Designing a minibinder against small ribosomal subunit protein bS6c

Our target is small ribosomal subunit protein bS6c from Florideophyceae.

Target sequence: MNLNQYEIIYILKPDVTEAVNLELVNSYKSLLKKNGGQNIVVQHRGRRHLSYNISQYYDGIYVQVNYESNGSLVGIIEKSMRFNENILRYLTVKKS

Starting binder sequence: GEEEEVAVRNPAAMRKVLRMIERGEIMISGARSREDLDELFDEYLSFRYPGLSPSEKRLLRKAFRAVLAEKARRGLYPEFLTEKIKRLLQ

Predicted structure:
């Protein structure tokens, strides 16, 4: 059984605290593990200037998550991010 | 065409992104409008490929939309995604 490699980059509101950021990371890691995600790697990419303003925000906190799964997990994690009010933007790329 | 040929400063990055586009490897479910689709794509390129010029990004954005439209027209996506793409690209 072959797994695909995925990378999701999500951007948090700049006023999100380090504690809330960590809670979200742990929540997403748990969601991925619960649904068969493997080799989960999180990279905190820091506060960065946005290429386009989103609402009134000019900056965002970038987090990169790499994981391996079959294709159904992409929709699950993206749906969770869509409904999280601390997330300004997210994008998934298949790396395999 | 009248359009000036843009010098490709980053051919390896251009080829890599074009291949990702052709293979459908860039997911669009986070886009809520045509403008959002463009902004999401440009944000990704700026994050992952900061050396790309504005002209190179513009070319890749055009290619991305063209491939999305073509694949949706050919029925290569699930119906919900096809519907989303048609709405985004109107």
């Amino acid at each position: 059984m072959n797994l695909n490699q995925y990378e999701i980059i999500y951007i948090l509101k700049p006023d999100v605290t380090e504690a809330v950021n960590l809670e979200l990371v742990n929540s997403y890691k748990s969601l991925l593990k619960k649904n068969g995600g493997q080799n989960i790697v999180v990279q905190h990419r820091g506060r960065r200037h946005l290429s386009y303003n989103i609402s009134q925000y000019y900056d965002g906190i970038y987090v990169q998550v790499n994981y391996e799964s079959n294709g159904s997990l992409v929709g699950i994690i993206e749906k969770s991010m869509r409904f999280n009010e601390n997330i300004l933007r997210y994008l998934t790329v298949k790396k395999s | 065409g009248e359009e000036e040929e843009v010098a490709v400063r980053n051919p390896a990055a251009m080829r890599k992104v074009l291949r990702m586009i052709e293979r459908g490897e860039i997911m669009i479910s986070g886009a809520r409008s045509r403008e959002d689709l463009d902004e999401l794509f440009d944000e990704y390129l700026s994050f992952r490929y900061p050396g790309l010029s504005p002209s190179e990004k513009r070319l890749l954005r055009k290619a991305f939309r063209a491939v999305l439209a073509e694949k949706a027209r050919r029925g290569l996506y699930p119906e919900f995604l096809t519907e989303k793409i048609k709405r985004l690209l109107q």

Every structure and outcome we discuss is a computed prediction, with no experiment to confirm it.

1. The F47E, K57R variant is predicted to bind far worse than the starting design, which remains our reference, meaning the best design so far. In the binder's second helix, Phe47 rests against the target's Ile9, Arg45, Arg48 and Tyr62, while Lys57, in the third helix, makes no lasting contact. The edited binder cannot be placed reliably. Glutamate might look attractive beside arginines, but it probably cannot replace the ring's broad packing surface, although the two edits are not tested separately.

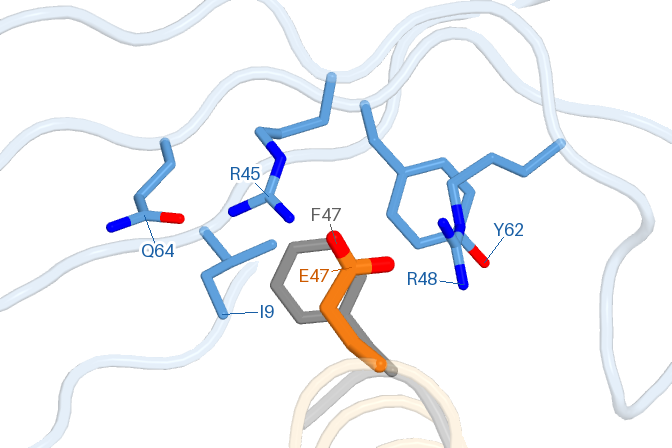
F47E, laid onto the earlier pose, with the old side chain gray, the new one orange, and target Ile9, Arg45, Arg48 and Tyr62 blue. Here and below, any dashes link polar atoms that lie close in one sampled model; only those that persist from model to model count as bonds in the text.

2. The predicted consequence of I26T is weakened binding, so we keep the reference. Ile26 sits in a binder loop and packs against target Leu91, whereas threonine only grazes target Thr92, Val93 and Lys94. Both side chains branch close to the backbone, but threonine is smaller and polar, which suggests that nonpolar bulk matters here.

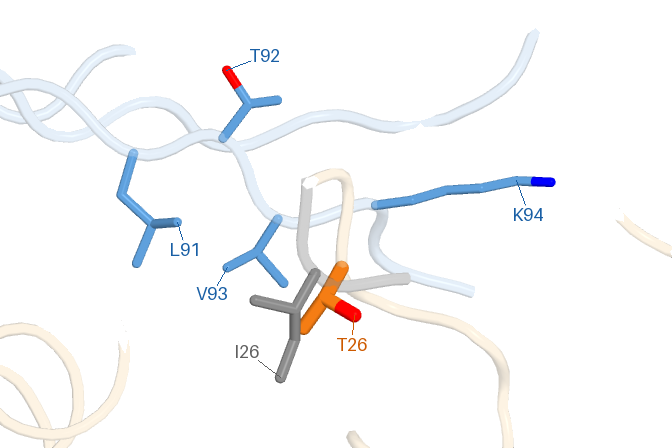
I26T beside target Leu91, Thr92, Val93 and Lys94.

3. Next comes Y44R. This binder is expected to bind far more weakly than the reference, and the edit is dropped. Tyr44, in the binder's second helix, covers a hydrophobic patch formed by target Ile9, Leu91 and Val93. With arginine, no dependable arrangement of the complex emerges. A likely reason is that this patch offers a charged group nothing in return for giving up its water.

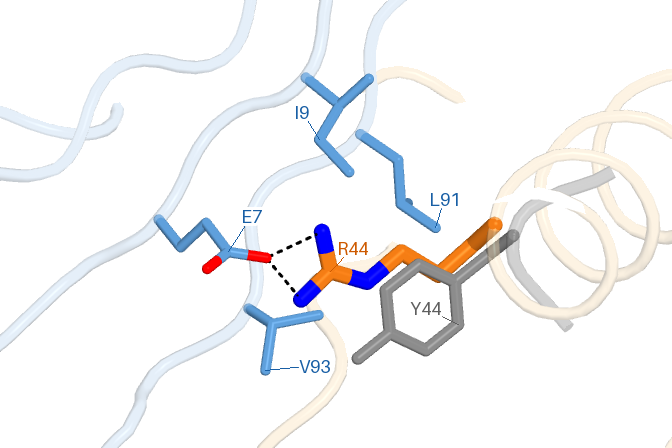
Y44R with target Glu7, Ile9, Leu91 and Val93.

4. D42E with R48W, compared with the reference, produces far looser predicted binding, and neither is kept. In the binder's second helix, Asp42 touches and hydrogen-bonds to target Tyr52. Binder Arg48 forms a salt bridge with target Glu7, though it also lies near the target's positive Arg45 and Lys95. The variant's position is uncertain, so we have no new contacts to read. Tryptophan may be too bulky for this polar spot, but the longer acid at 42 could also contribute.

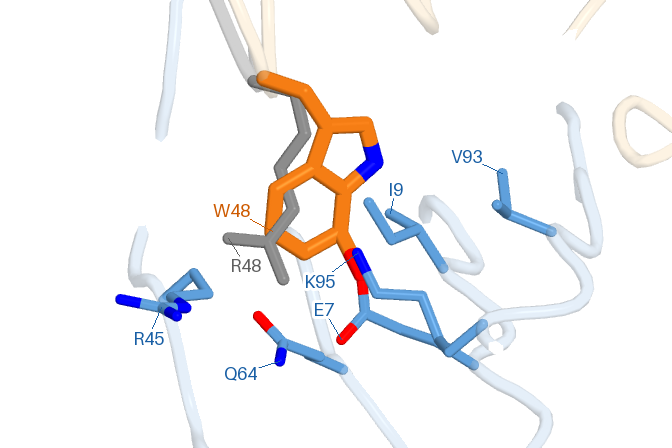
Binder edit R48W among target Glu7, Arg45, Gln64 and Lys95.

5. The E25I variant binds far worse in the prediction, and the reference stands. Glu25, in the binder's loop, leans on target Lys94 and shares a backbone hydrogen bond with it, and isoleucine does the same. Elsewhere, binder Met27 gains contact with target Val74, and binder Leu40 loses target Leu91. These shifts do not readily explain so large a loss.

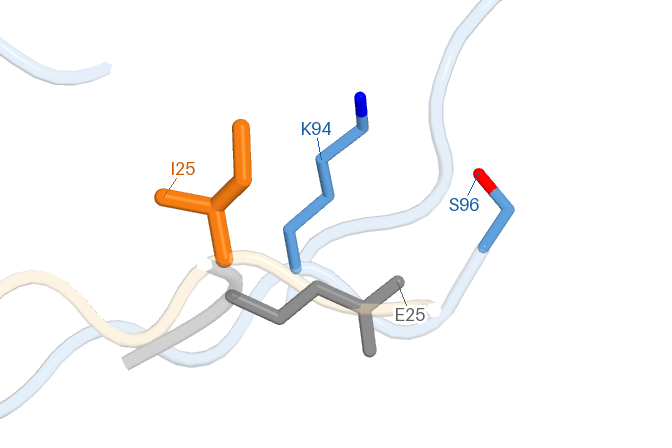
E25I next to target Lys94 and Ser96.

6. The computed consequence of M27E with E39Q is weakened binding, so both are set aside. At binder loop position 27, glutamate retains methionine's packing and backbone hydrogen bond with target Thr92, and adds contact with target Val74. In the second helix, binder Gln39 still lies against target Tyr52 and Arg89, but a hydrogen bond replaces the salt bridge to Arg89. Binder Leu40 also loses target Leu91. Placing a charge against valine may be costly, though we cannot assign the loss to either edit.

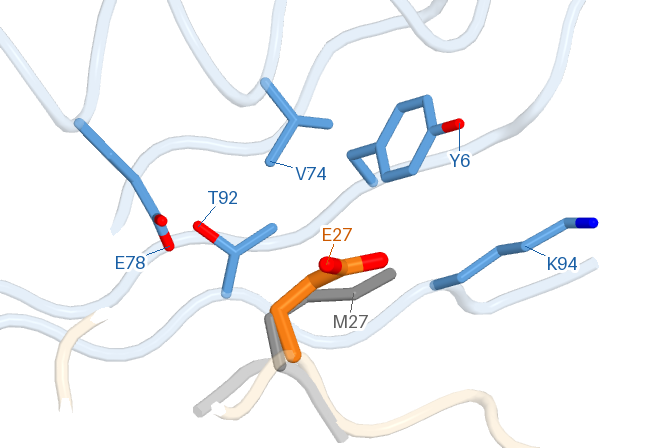
M27E with target Tyr6, Val74, Glu78 and Thr92.

7. Now take E25Q with I26K. This binder is predicted to bind far more weakly than the reference, which we retain. The original loop residues, Glu25 and Ile26, touch target Lys94 and Leu91 respectively, while the variant finds no convincing placement. Lysine is plausibly a poor partner for leucine, in line with the threonine result, but glutamine may share the blame.

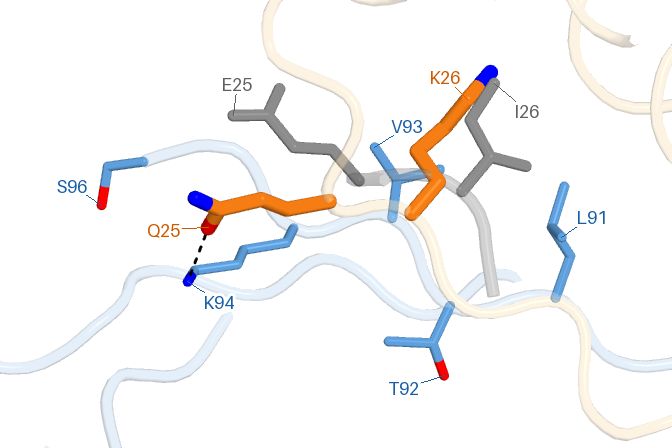
E25Q and I26K along target Leu91, Thr92, Val93 and Lys94.

8. E25M with E43R gives far looser modelled binding than the reference, and both are discarded. Binder Glu25 contacts target Lys94, as we have seen. Glu43, in the binder's second helix, nestles against target Ile11, Leu50 and Ser51, and hydrogen-bonds to Tyr62 and to both the backbone and side chain of Ser51. The variant has no trustworthy pose. A longer, oppositely charged residue may disrupt this arrangement, but an edit at 25 can be damaging by itself.

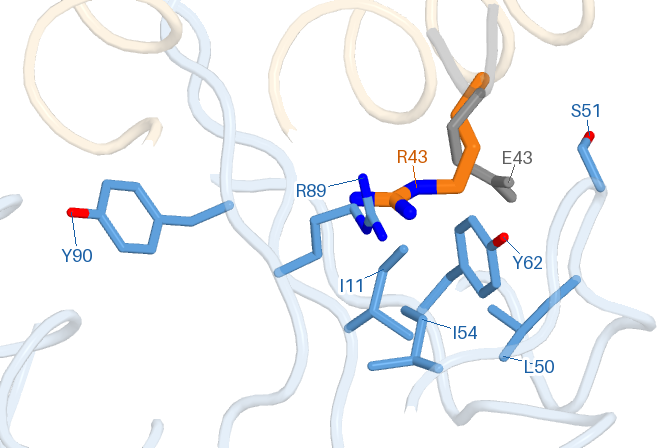
E43R, laid onto the earlier pose, near target Ile11, Leu50, Ser51 and Tyr62.

9. The M27L variant is predicted to bind about as well, and the reference keeps Met27. Leucine reproduces this loop residue's packing and backbone hydrogen bond with target Thr92. A backbone bond needs no particular side chain, and another nonpolar residue of similar size apparently supplies the rest.

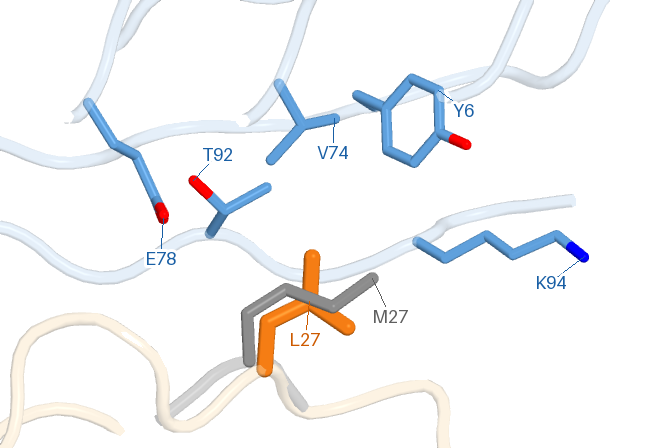
M27L with target Tyr6, Val74, Glu78 and Thr92.

10. The expected consequence of E39F with L40I is roughly preserved binding, and neither edit is adopted. In the binder's second helix, Phe39 gives up the salt bridge to target Arg89, still touches that residue and Tyr52, and reaches Leu50 and Ile54. Binder Ile40 meets target Arg89 and Leu91 just as leucine does. Wider nonpolar contact may be compensating for the lost charge pair.

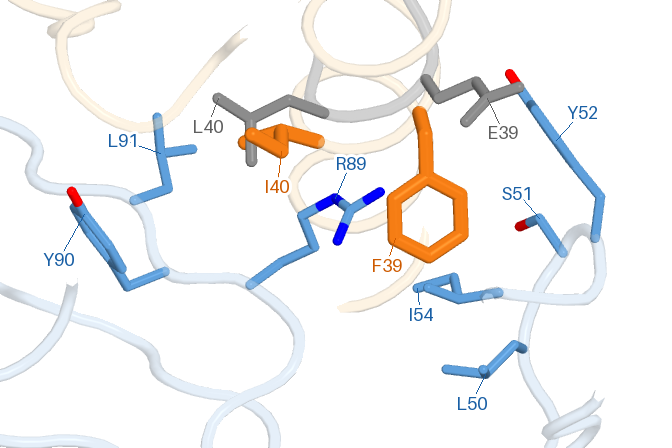
E39F and L40I facing target Leu50, Tyr52, Ile54, Arg89 and Leu91.

11. We turn to E39I with R48S. This binder is predicted to bind far more strongly and becomes the reference, carrying both edits forward. Binder Ile39 leaves target Arg89 and sits against Tyr52 and Ile54. Binder Ser48 hydrogen-bonds to target Glu7 in place of the salt bridge, removing a positive charge from beside target Arg45 and Lys95. Elsewhere, binder Arg32 and Asp36 gain packing with target Arg89, and binder Glu35 with target Tyr52, while binder Asp42 and Glu43 lose their hydrogen bonds to target Tyr52 and Ser51 respectively. Better hydrophobic fit and reduced repulsion are both plausible, and we cannot credit either edit alone.

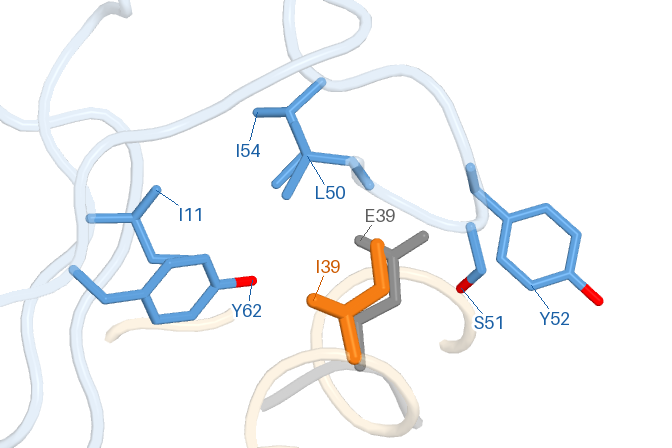
E39I, with the old binder laid onto the new pose, near target Leu50, Tyr52 and Ile54.

12. I26M, compared with this new reference, produces far looser predicted binding, so isoleucine stays. Binder Ile26 now fits against target Leu91 and Val93, whereas methionine merely brushes them and Thr92. Binder Glu43 gains hydrogen bonds to target Ser51 and Tyr62, but binder Leu40 loses target Ile11 and Leu91, and binder Glu35 loses target Tyr52. Being nonpolar seems insufficient here: isoleucine's compact, branched shape probably helps seat the loop.

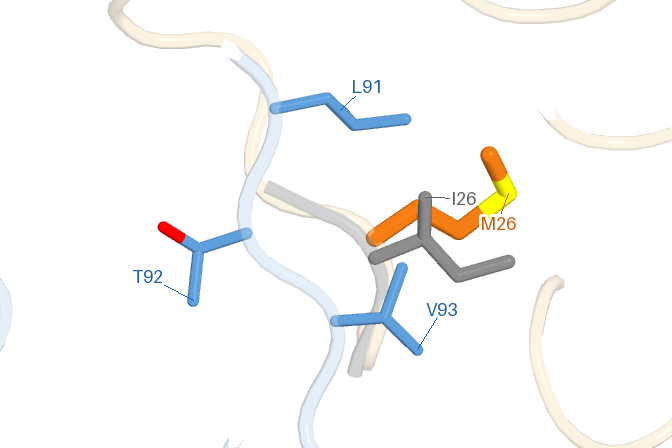
I26M beside target Leu91, Thr92 and Val93.

13. The G30A variant is computed to bind far worse and is not kept. Gly30, in the binder's loop, makes only glancing contact with target Arg89 and Tyr90, yet with alanine the binding arrangement becomes uncertain. Perhaps there is no room for a methyl group, or the loop needs a backbone bend that glycine adopts more easily.

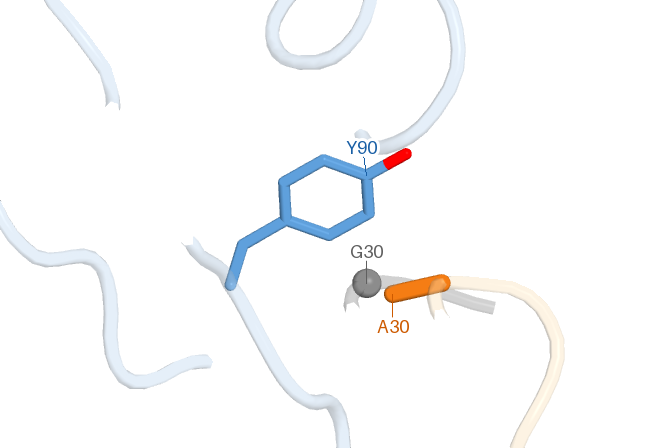
G30A next to target Tyr90.

14. The predicted consequence of E25N is strengthened binding, and this variant becomes the reference. Like glutamate, binder Asn25 rests on target Lys94 and makes the backbone hydrogen bond, so the contacts do not explain the gain. Given the loss with isoleucine, we might infer that a short, polar residue better suits the shape of this loop.

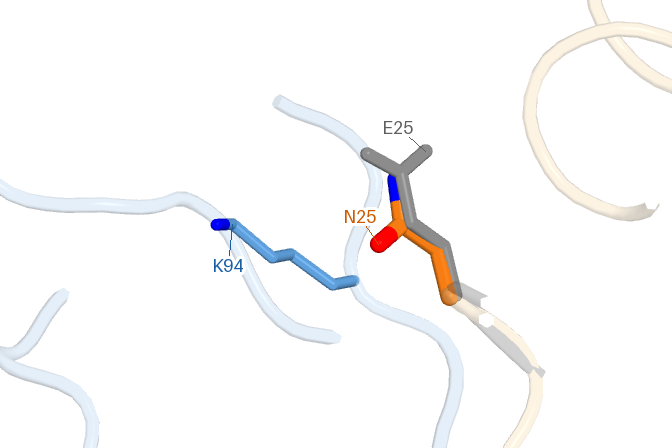
E25N beside target Lys94.

15. Consider M27G with F47E. This binder is expected to bind far more weakly than the reference, and we keep neither edit. Binder Gly27 holds the backbone bond to target Thr92 but loses methionine's packing. Binder Glu47 touches target Arg45 and forms a salt bridge with it, yet gives up the ring's contacts with target Ile9, Arg48 and Tyr62. Binder Ser48 also loses its bond to target Glu7. The new charge pair apparently cannot repay these combined losses.

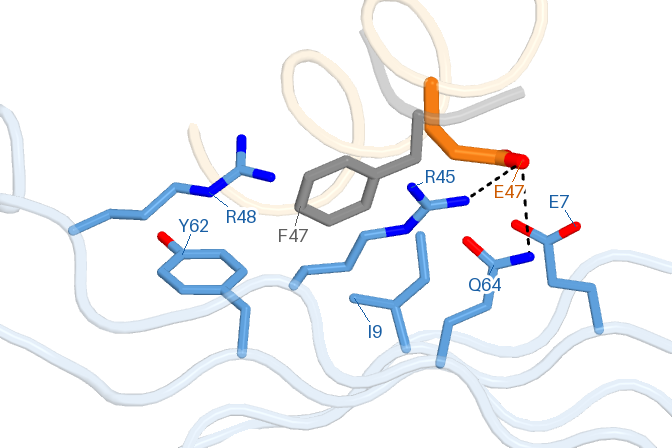
F47E among target Glu7, Ile9, Arg45, Arg48 and Tyr62.

16. N25Y produces far looser modelled binding than the reference, so asparagine stays. Binder Tyr25 preserves both the packing and the backbone bond with target Lys94, leaving the contacts uninformative again. The result fits the idea that this loop position disfavors bulky, largely nonpolar side chains.

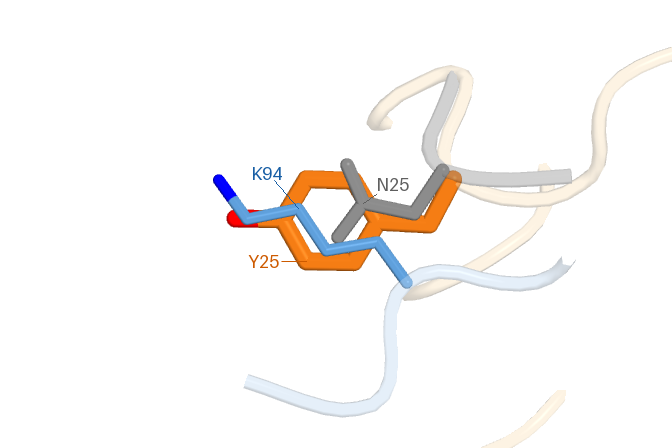
N25Y beside target Lys94.

Our best design overall carries E25N, E39I and R48S. Its interface is modelled with confidence, and it is predicted to bind far better than the starting design.

Final binder sequence: GEEEEVAVRNPAAMRKVLRMIERGNIMISGARSREDLDILFDEYLSFSYPGLSPSEKRLLRKAFRAVLAEKARRGLYPEFLTEKIKRLLQ

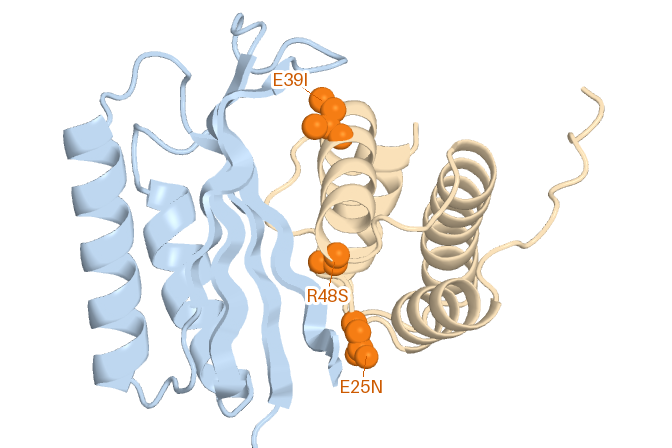
The whole final complex, with the target pale blue, the binder pale orange, and side chains that differ from the start as orange spheres.

So what does this target want? The predictions favor a binder loop whose backbone pairs with a target strand, through positions 25, 27 and 30 to target Lys94, Thr92 and Tyr90. They prefer short, polar asparagine at 25, branched isoleucine at 26, methionine or leucine at 27, and glycine at 30.

In the binder's second helix, they favor aromatic Tyr44 over target Leu91 and Val93, and Phe47 against target Ile9, Tyr62 and the nearby arginines. Binder Leu40 adds nonpolar packing, and binder Glu43 forms a salt bridge with target Arg48 in the final model. Hydrophobic Ile39 and small, polar Ser48 are favored as a pair, the first facing target Tyr52 and Ile54, the second bonding to target Glu7 and Gln64.

The predictions argue against exchanging the binder's interface aromatics for charges, replacing Ile26 or Gly30, or putting isoleucine or tyrosine at 25. Arginine at 43, tryptophan at 48, and glutamate or glycine at 27 also look unfavorable, although we see those only in combination with other edits.